# A minibinder at the helix and sheet edge of a DUF5615 protein

The starting design was an 80-residue minibinder that lay against its target, a DUF5615 domain-containing protein from Thauera phenylacetica, using a helix and a small β-sheet. All structures here were predicted, and all binding outcomes were computed from them rather than measured.

Target sequence: MKLLLDQNISRRLLGDLEAGFPGASHVQLLGRESATDLELWQLATEQGFAIVTKDVDFLEIQLLRGYPPKIVWLNCGNVSNAELRTRLLANVDAILEALADGDTGVVEID

Starting binder: GSEPSAEEEEAIVYKEDYEEARKAYLEFIRLIREYRKKNGGPKGKKRKFRRFTIVLIIDGKEKRVSMLFNIPVDAEEEQQ

A model of the two together, with the target as the first chain:
Amino acid sequence: MKLLLDQNISRRLLGDLEAGFPGASHVQLLGRESATDLELWQLATEQGFAIVTKDVDFLEIQLLRGYPPKIVWLNCGNVSNAELRTRLLANVDAILEALADGDTGVVEID
Amino acid sequence: GSEPSAEEEEAIVYKEDYEEARKAYLEFIRLIREYRKKNGGPKGKKRKFRRFTIVLIIDGKEKRVSMLFNIPVDAEEEQQ
Repeated sequence: MKLLLDQNISRRLLGDLEAGFPGASHVQLLGRESATDLELWQLATEQGFAIVTKDVDFLEIQLLRGYPPKIVWLNCGNVSNAELRTRLLANVDAILEALADGDTGVVEID
Repeated sequence: GSEPSAEEEEAIVYKEDYEEARKAYLEFIRLIREYRKKNGGPKGKKRKFRRFTIVLIIDGKEKRVSMLFNIPVDAEEEQQ
């Protein structure tokens, strides 16, 4: 499962995430920086991404539509990019395990 | 008891009612945040992943959606 960072997450994190999350991408690299939440949902479904987002709206979409795509939900408030990197990298194994688990649709990172 | 057990009751069922399921999901998220504020933030207690599940039934079809979330616990961090 590869990660797709939404527009509200810095593209600069991709370099730091590659080792733990091979194939990670960003909506800007896919030309979708202006995509609606539903368009991004469809893209992630079609291309095998889990969505990394701060936005609870993706959780609401998943409630209605199910998964895939799975969601890595960043519920950590307004933190710096360095803090986001630290939290994501501290939880690589938990995120990968949740993304592989058939019963889990969302992994929340606090 | 007679109270629903925590393990069995993490699944909350909604029939034909996306809006109530949505409200419950958002309220659960709010409660996690309040729980964390009261229970010592990042380093005050051990953290454990827990699962929260909603079952939504639309047109007789069942969807199960579950979230793995991380909270501080003290009652039985590795308890049986």

The binder's third strand extended the target's sheet, with Ser66 and Leu68 pairing backbone to backbone with target Gly105, Val106 and Glu108. Its first helix laid Tyr18 and Tyr25 on a target helix bearing Leu59, Leu63 and Leu64. Binder Arg22, Arg36, Arg47 and Arg51 formed salt bridges with the surrounding acidic residues. Each mutant was made from the best design so far, called the incumbent, and compared with it.

## The end of the target helix and the nearby strands

K63R rendered the binder stickier toward the target in the prediction. On the third strand, the lysine had hydrogen-bonded to the backbone of target Leu64 and Arg65. Arginine kept only the Leu64 bond but rested against Leu64, Arg65 and Gly66, so its broad, flat tip may have covered the end of the helix better. This mutant became the incumbent.

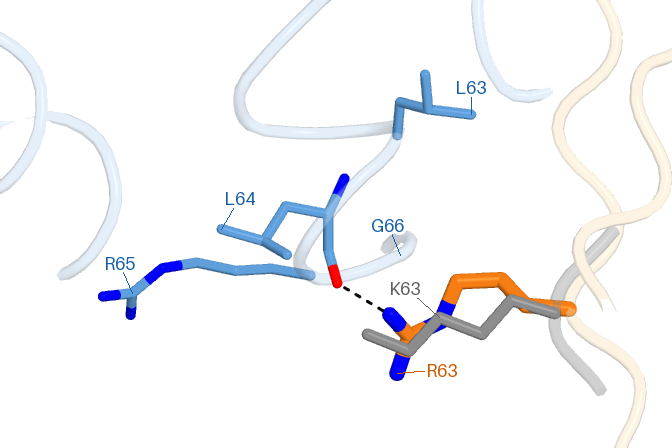
K63R beside target Leu63, Leu64, Arg65 and Gly66, with the old side chain gray, the new one orange and target residues blue. Each close-up shows one of several predicted models, with close polar atoms joined by dashes; a bond that most other predictions lack is treated as absent in the text.

The S66P edit severely compromised predicted affinity. In the binder's pairing strand, serine had donated a hydrogen bond to the backbone of target Asp103. Proline merely touched Asp103 and target Tyr67, and binder Tyr18 lost part of its hold on the target helix. The modelled strand pairing survived, but proline has neither a hydroxyl nor a backbone NH, which probably made it a poor fit here.

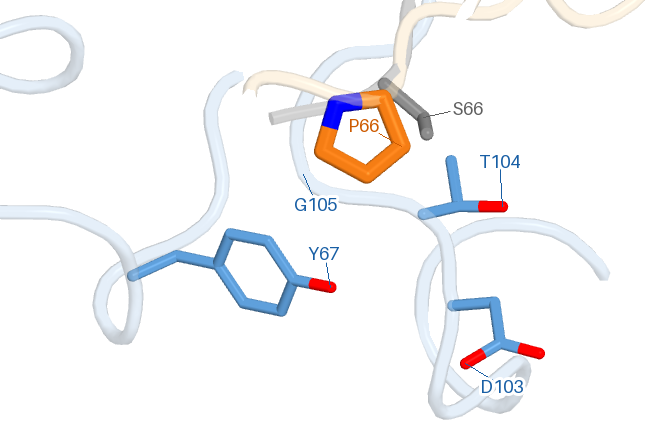
S66P near target Tyr67, Asp103, Thr104 and Gly105.

Y25E+R51T+L56R gave a far worse predicted binder, in a different pose. On the binder's helix, Glu25 lost the tyrosine's contact with target Leu59, while on the second strand Thr51 lost the links to target Asp101 and Thr104. Binder position 56, previously grazing target Leu63, now formed salt bridges with target Glu108 and Asp110. Charges aimed at the leucine patch may have driven the rearrangement, though no edit was tested alone.

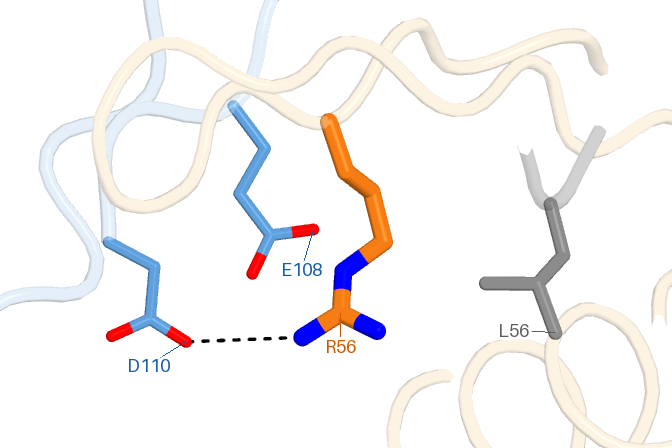
L56R with target Glu108 and Asp110, the old binder laid onto the new pose.

The I29R+R47E+R51A mutant was predicted to associate far less readily than the incumbent. It could not be placed reliably, so its contacts were unknown. Previously, binder Ile29 had leaned on target Trp73, while Arg47 and Arg51 had paired with target Asp110 and Asp101. Charging a hydrophobic contact while reversing or removing complementary charges plausibly undid the fit.

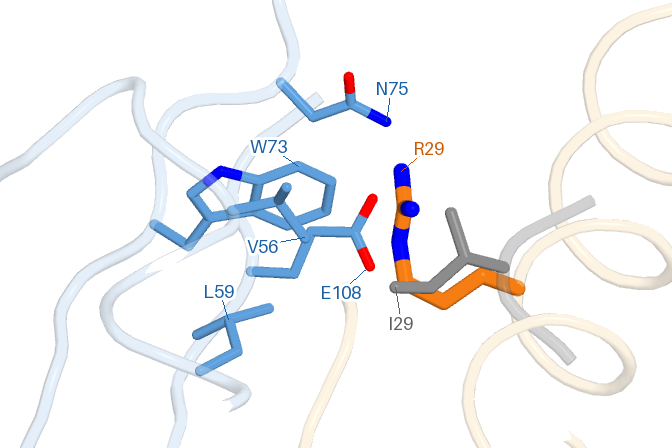
I29R with target Val56, Leu59, Trp73, Asn75 and Glu108.

Calculations indicated that V65M strongly disfavored complex formation. On the third strand, methionine retained valine's contacts with target Gln62 and Leu63 and also reached Gly66 and Tyr67. These contacts did not explain the large setback, and the incumbent still carried K63R alone.

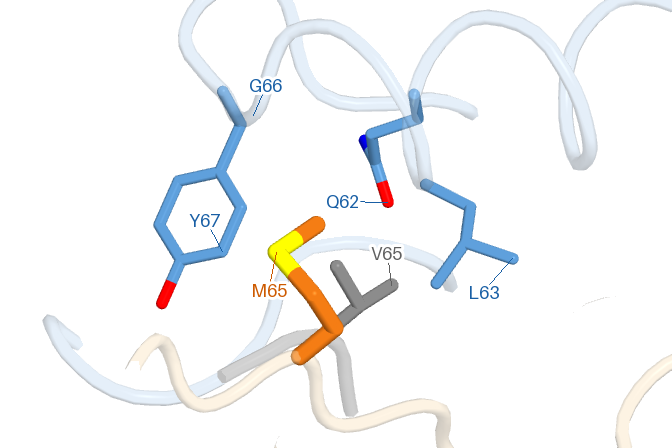
V65M among target Gln62, Leu63, Gly66 and Tyr67.

## The acidic loop and the hydrophobic patches

Against the incumbent, R51K+L56Y bound more strongly in the model. Binder Lys51 kept the salt bridge to target Asp101 and traded arginine's hydrogen bond to Thr104 for a bridge to Asp103 in the same loop. Further along the second strand, Tyr56 settled on target Leu63 and hydrogen-bonded to its backbone, where leucine had scarcely reached. A ring tipped with a hydroxyl seemed well suited to that site, but the credit could not be divided. Both edits were carried forward.

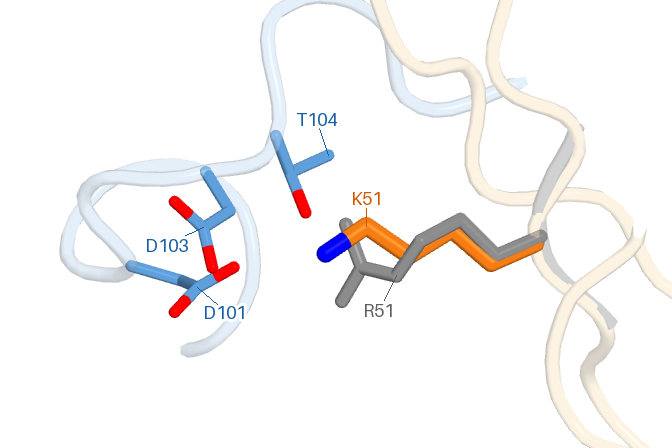
R51K facing target Asp101, Asp103 and Thor104.

Y25L+F49W+L68E made the binder stickier toward the target, as modelled. Binder Leu25 preserved the helix contacts with target Leu59 and Leu63, and the larger ring of Trp49, on the second strand, reached target Val107 as well as Ala94. Binder Glu68 kept the strand pairing and exchanged Val107 for target Ala98 and Thr104, hydrogen-bonding to the latter. The added packing and bonding may have outweighed its closeness to the like-charged target Asp101. All three edits entered the incumbent.

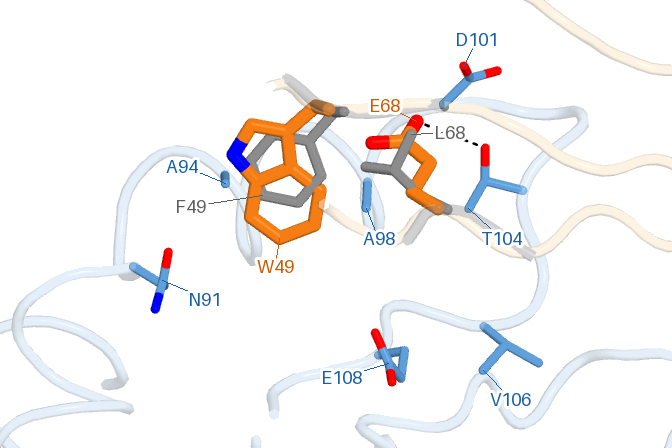
L68E and F49W with target Ala94, Ala98, Asp101 and Thr104.

## Along the pairing strand

On this new background, S66P compromised computed affinity. The serine's bond to the backbone of target Asp103 disappeared again, and this time so did the backbone pairing with target Val106. Proline's contacts with target Tyr67, Asp103 and Thor104 apparently could not replace that hydrogen bonding.

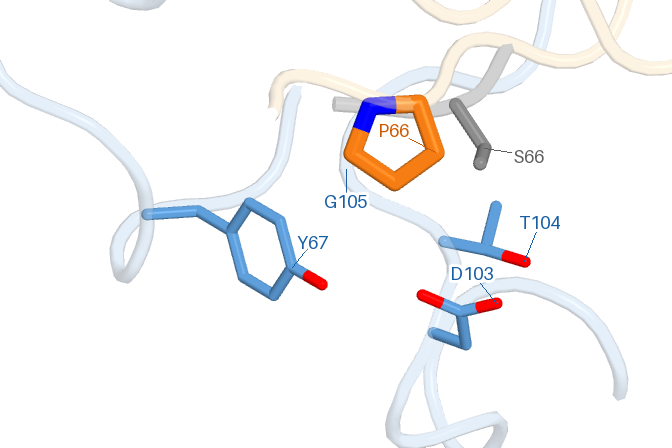
S66P beside target Tyr67, Asp103, Thr104 and Gly105.

S66P+M67L yielded a worse predicted binder. Binder Pro66 retained the strand pairing but lacked serine's bond to target Asp103. Next door, Met67 had spanned target Trp73, Val106 and Glu108, whereas the shorter leucine reached only Val106. Proline was the likelier cause, since it had lowered the prediction by itself.

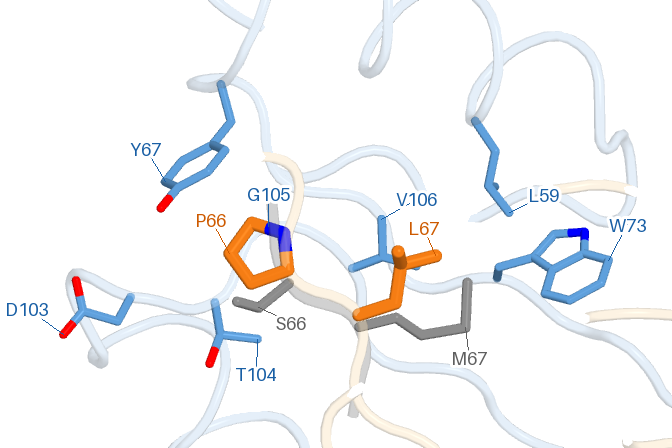
S66P+M67L with target Tyr67, Trp73, Asp103 and Val106.

The V65M mutant was now expected to associate about as readily as the incumbent, and it was not kept. Methionine held valine's contact with target Leu63 and added Leu59, instead of reaching toward Gly66 and Tyr67 as before. The intervening edits may have made room for it, suggesting that a substitution's cost depends on its neighbors.

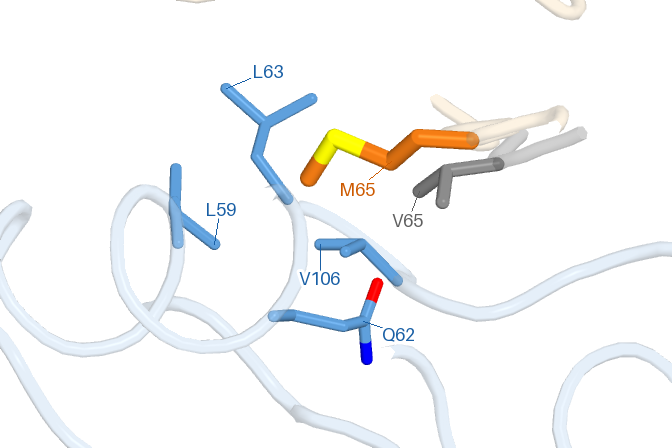
V65M near target Leu59, Gln62, Leu63 and Val106.

By calculation, S66P+N70R disfavored complex formation. Further along the third strand, Asn70 had only brushed target Glu108 and Asp110, and arginine found a hydrogen bond to target Asn91. Binder Pro66, however, lost the bonds to the backbone of target Asp103 and Val106. The new link seemingly failed to offset the proline.

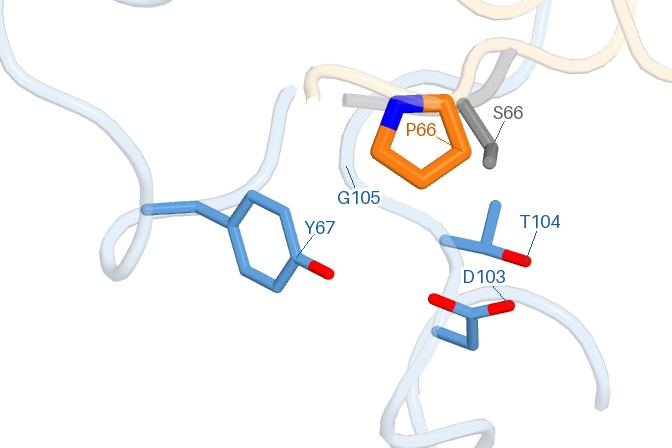
S66P against target Tyr67, Asp103, Thr104 and Gly105.

Compared with the incumbent, A21N+R63K+N70H had much weaker predicted binding. Binder positions 21, on the helix, and 70 stayed at the fringe of the interface. Binder Lys63 made no lasting contact where arginine had bonded to the backbone of target Leu63 and Leu64, and binder Tyr18, Tyr56 and Val65 each lost an interaction with target Leu63. That pointed to the loss of arginine, although lysine had made contacts in the starting design and the other edits may have contributed.

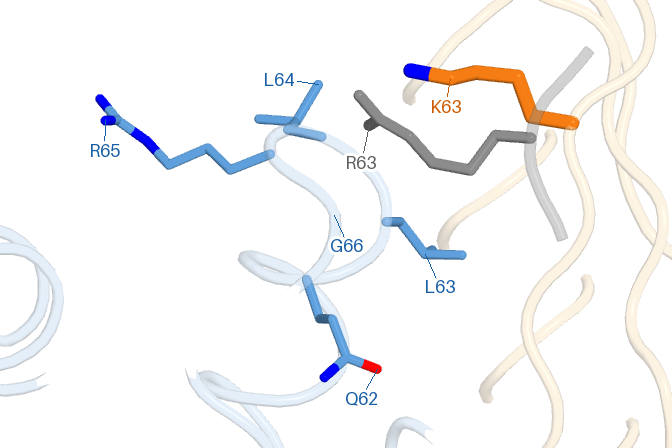
R63K by target Leu63, Leu64, Arg65 and Gly66.

## Around target Trp73 and the acidic C-terminus

M67L+E68L left the modelled binder about as sticky as before and was not adopted. Binder Leu67 kept target Val106 and exchanged Trp73 and Glu108 for Leu59. Binder Leu68 gave up the hydrogen bond to target Thor104, but touched Val107 and removed the like charge near Asp101. With the backbone pairing intact, these trades may have roughly cancelled.

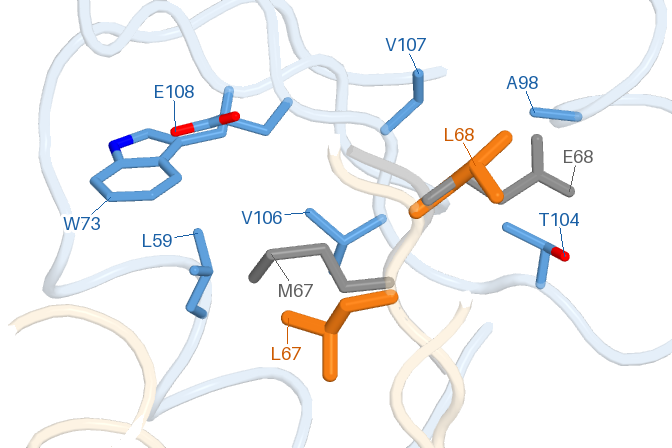
M67L+E68L with target Leu59, Trp73, Thr104, Val106 and Val107.

The N70Y edit reduced predicted affinity. Where asparagine had hardly met the target, tyrosine lay against target Asp110 and hydrogen-bonded to it. Meanwhile, binder Arg47 lost its salt bridge to that same aspartate, so the new contact may have displaced a more valuable one.

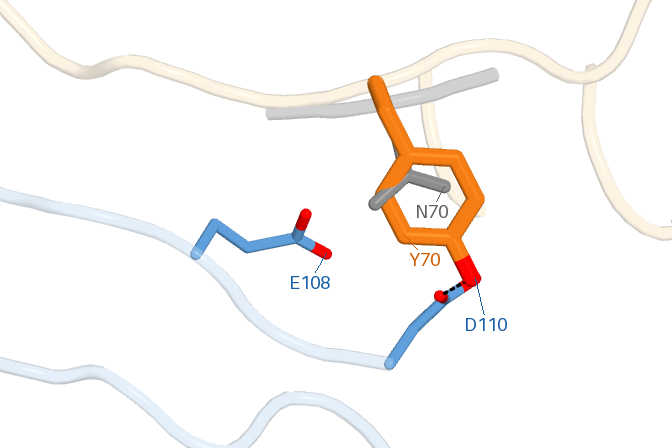
N70Y beside target Glu108 and Asp110.

Y35W+G41R+M67L brought essentially no change in computed binding, and the incumbent stayed. Position 35 on the binder's helix had no persistent contact with either ring. In a binder loop, Arg41 newly bonded to the backbone of target Asp110 but also pressed near the positive target Arg87, perhaps offsetting the gain. Binder Leu67 kept target Trp73 and Val106 while losing Glu108, again suggesting that leucine was tolerable there.

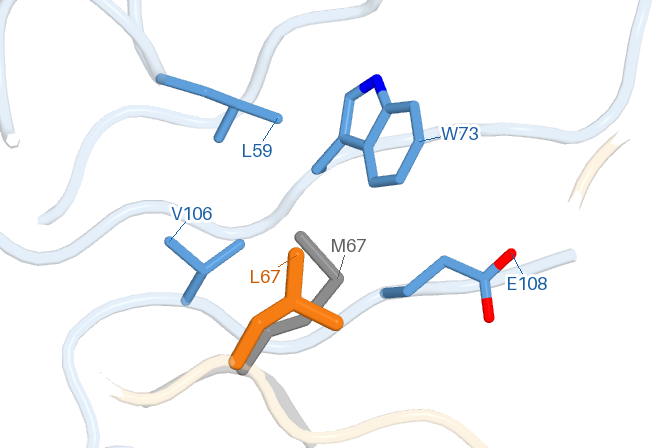
M67L among target Leu59, Trp73, Val106 and Glu108.

## The face of the target helix

The L26D+R47D+R63T mutant was predicted to associate much less readily than the incumbent. On the binder's helix, Asp26 replaced a marginal leucine contact with a negative charge beside target Glu60. Binder Asp47 forfeited the salt bridge to target Asp110, and the short Thr63 kept the backbone bond to target Leu63 but not to Leu64. Each change could have hurt, and aspartates seemed ill matched to such an acidic surface.

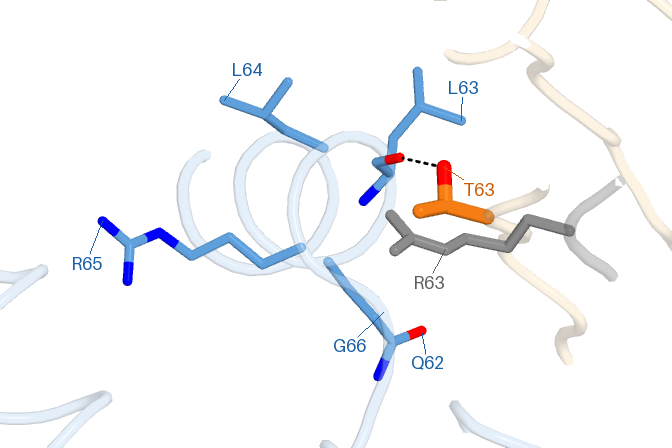
R63T near target Leu63, Leu64, Arg65 and Gly66.

Calculations indicated that L26Y was roughly neutral toward complex formation, so it was not retained. Leucine had only skimmed target Val56 and Glu60, whereas tyrosine rested on both and hydrogen-bonded to Glu60. Such a bond may gain little when it replaces bonds that both partners could make with water.

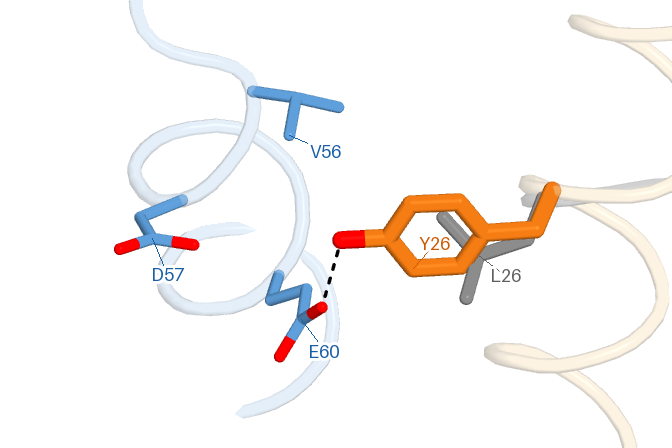
L26Y with target Val56, Asp57 and Glu60.

Set against the incumbent, Y56L+V65D+E68L was weaker in predicted binding. Binder Leu56 lost the tyrosine's hydrogen bond and close packing at target Leu63, and Asp65 barely reached that residue, which valine had covered. Binder Leu68 kept the strand pairing but lost the bond to target Thor104. Because E68L had been tolerated alongside M67L, the loosened hold on target Leu63 was the likelier cause.

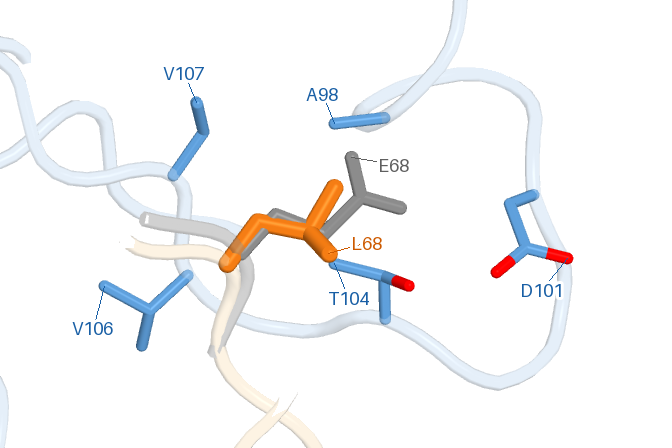
E68L near target Ala98, Asp101, Thor104 and Val107.

## The interface as a whole

The best design carried Y25L+F49W+R51K+L56Y+K63R+L68E. It was predicted to bind far better than the starting design, and its interface was modelled with confidence.

Final binder: GSEPSAEEEEAIVYKEDYEEARKALLEFIRLIREYRKKNGGPKGKKRKWRKFTIVYIIDGKERRVSMEFNIPVDAEEEQQ

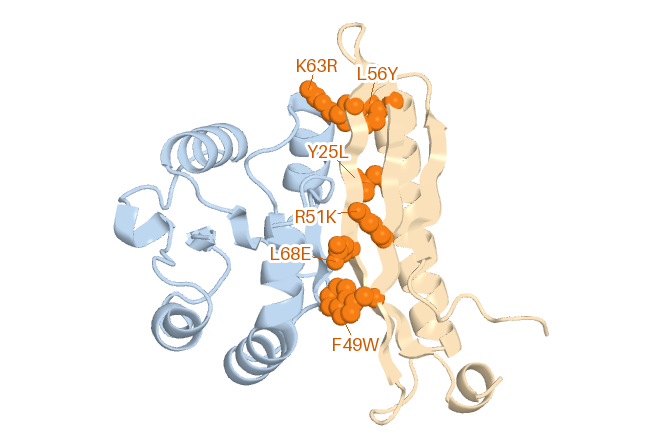
The final complex, with the target pale blue, the binder pale orange and side chains that differ from the start as orange spheres.

The predictions favored a binder that paired with the target's sheet edge through positions 66 and 68. Serine suited position 66, where it also bonded to the backbone of target Asp103. Binder position 67 accepted methionine or leucine against target Val106, and position 68 accepted glutamate or leucine.

They also favored hydrophobic cover for the target's leucine patch, supplied by binder Tyr18, Leu25, Ile58 and Val65, together with long hydrogen-bond donors, Tyr56 and Arg63, reaching the backbone at the end of that helix. Binder Ile29 covered target Trp73, and Trp49 covered target Ala94 and Val107. Positive side chains at binder positions 36, 47 and 51 complemented target Glu108, Asp110 and Asp101. Of the retained edits, only K63R was tested alone, so the others were supported as combinations.

The predictions argued against proline at binder position 66 and tyrosine at 70. They also disfavored combinations that charged the hydrophobic positions 25, 26, 29, 56 or 65, replaced Arg63, or removed the positive charges at 47 and 51. Extra contacts alone did not guarantee better predicted binding, especially when they came at the cost of an existing hydrogen bond or salt bridge.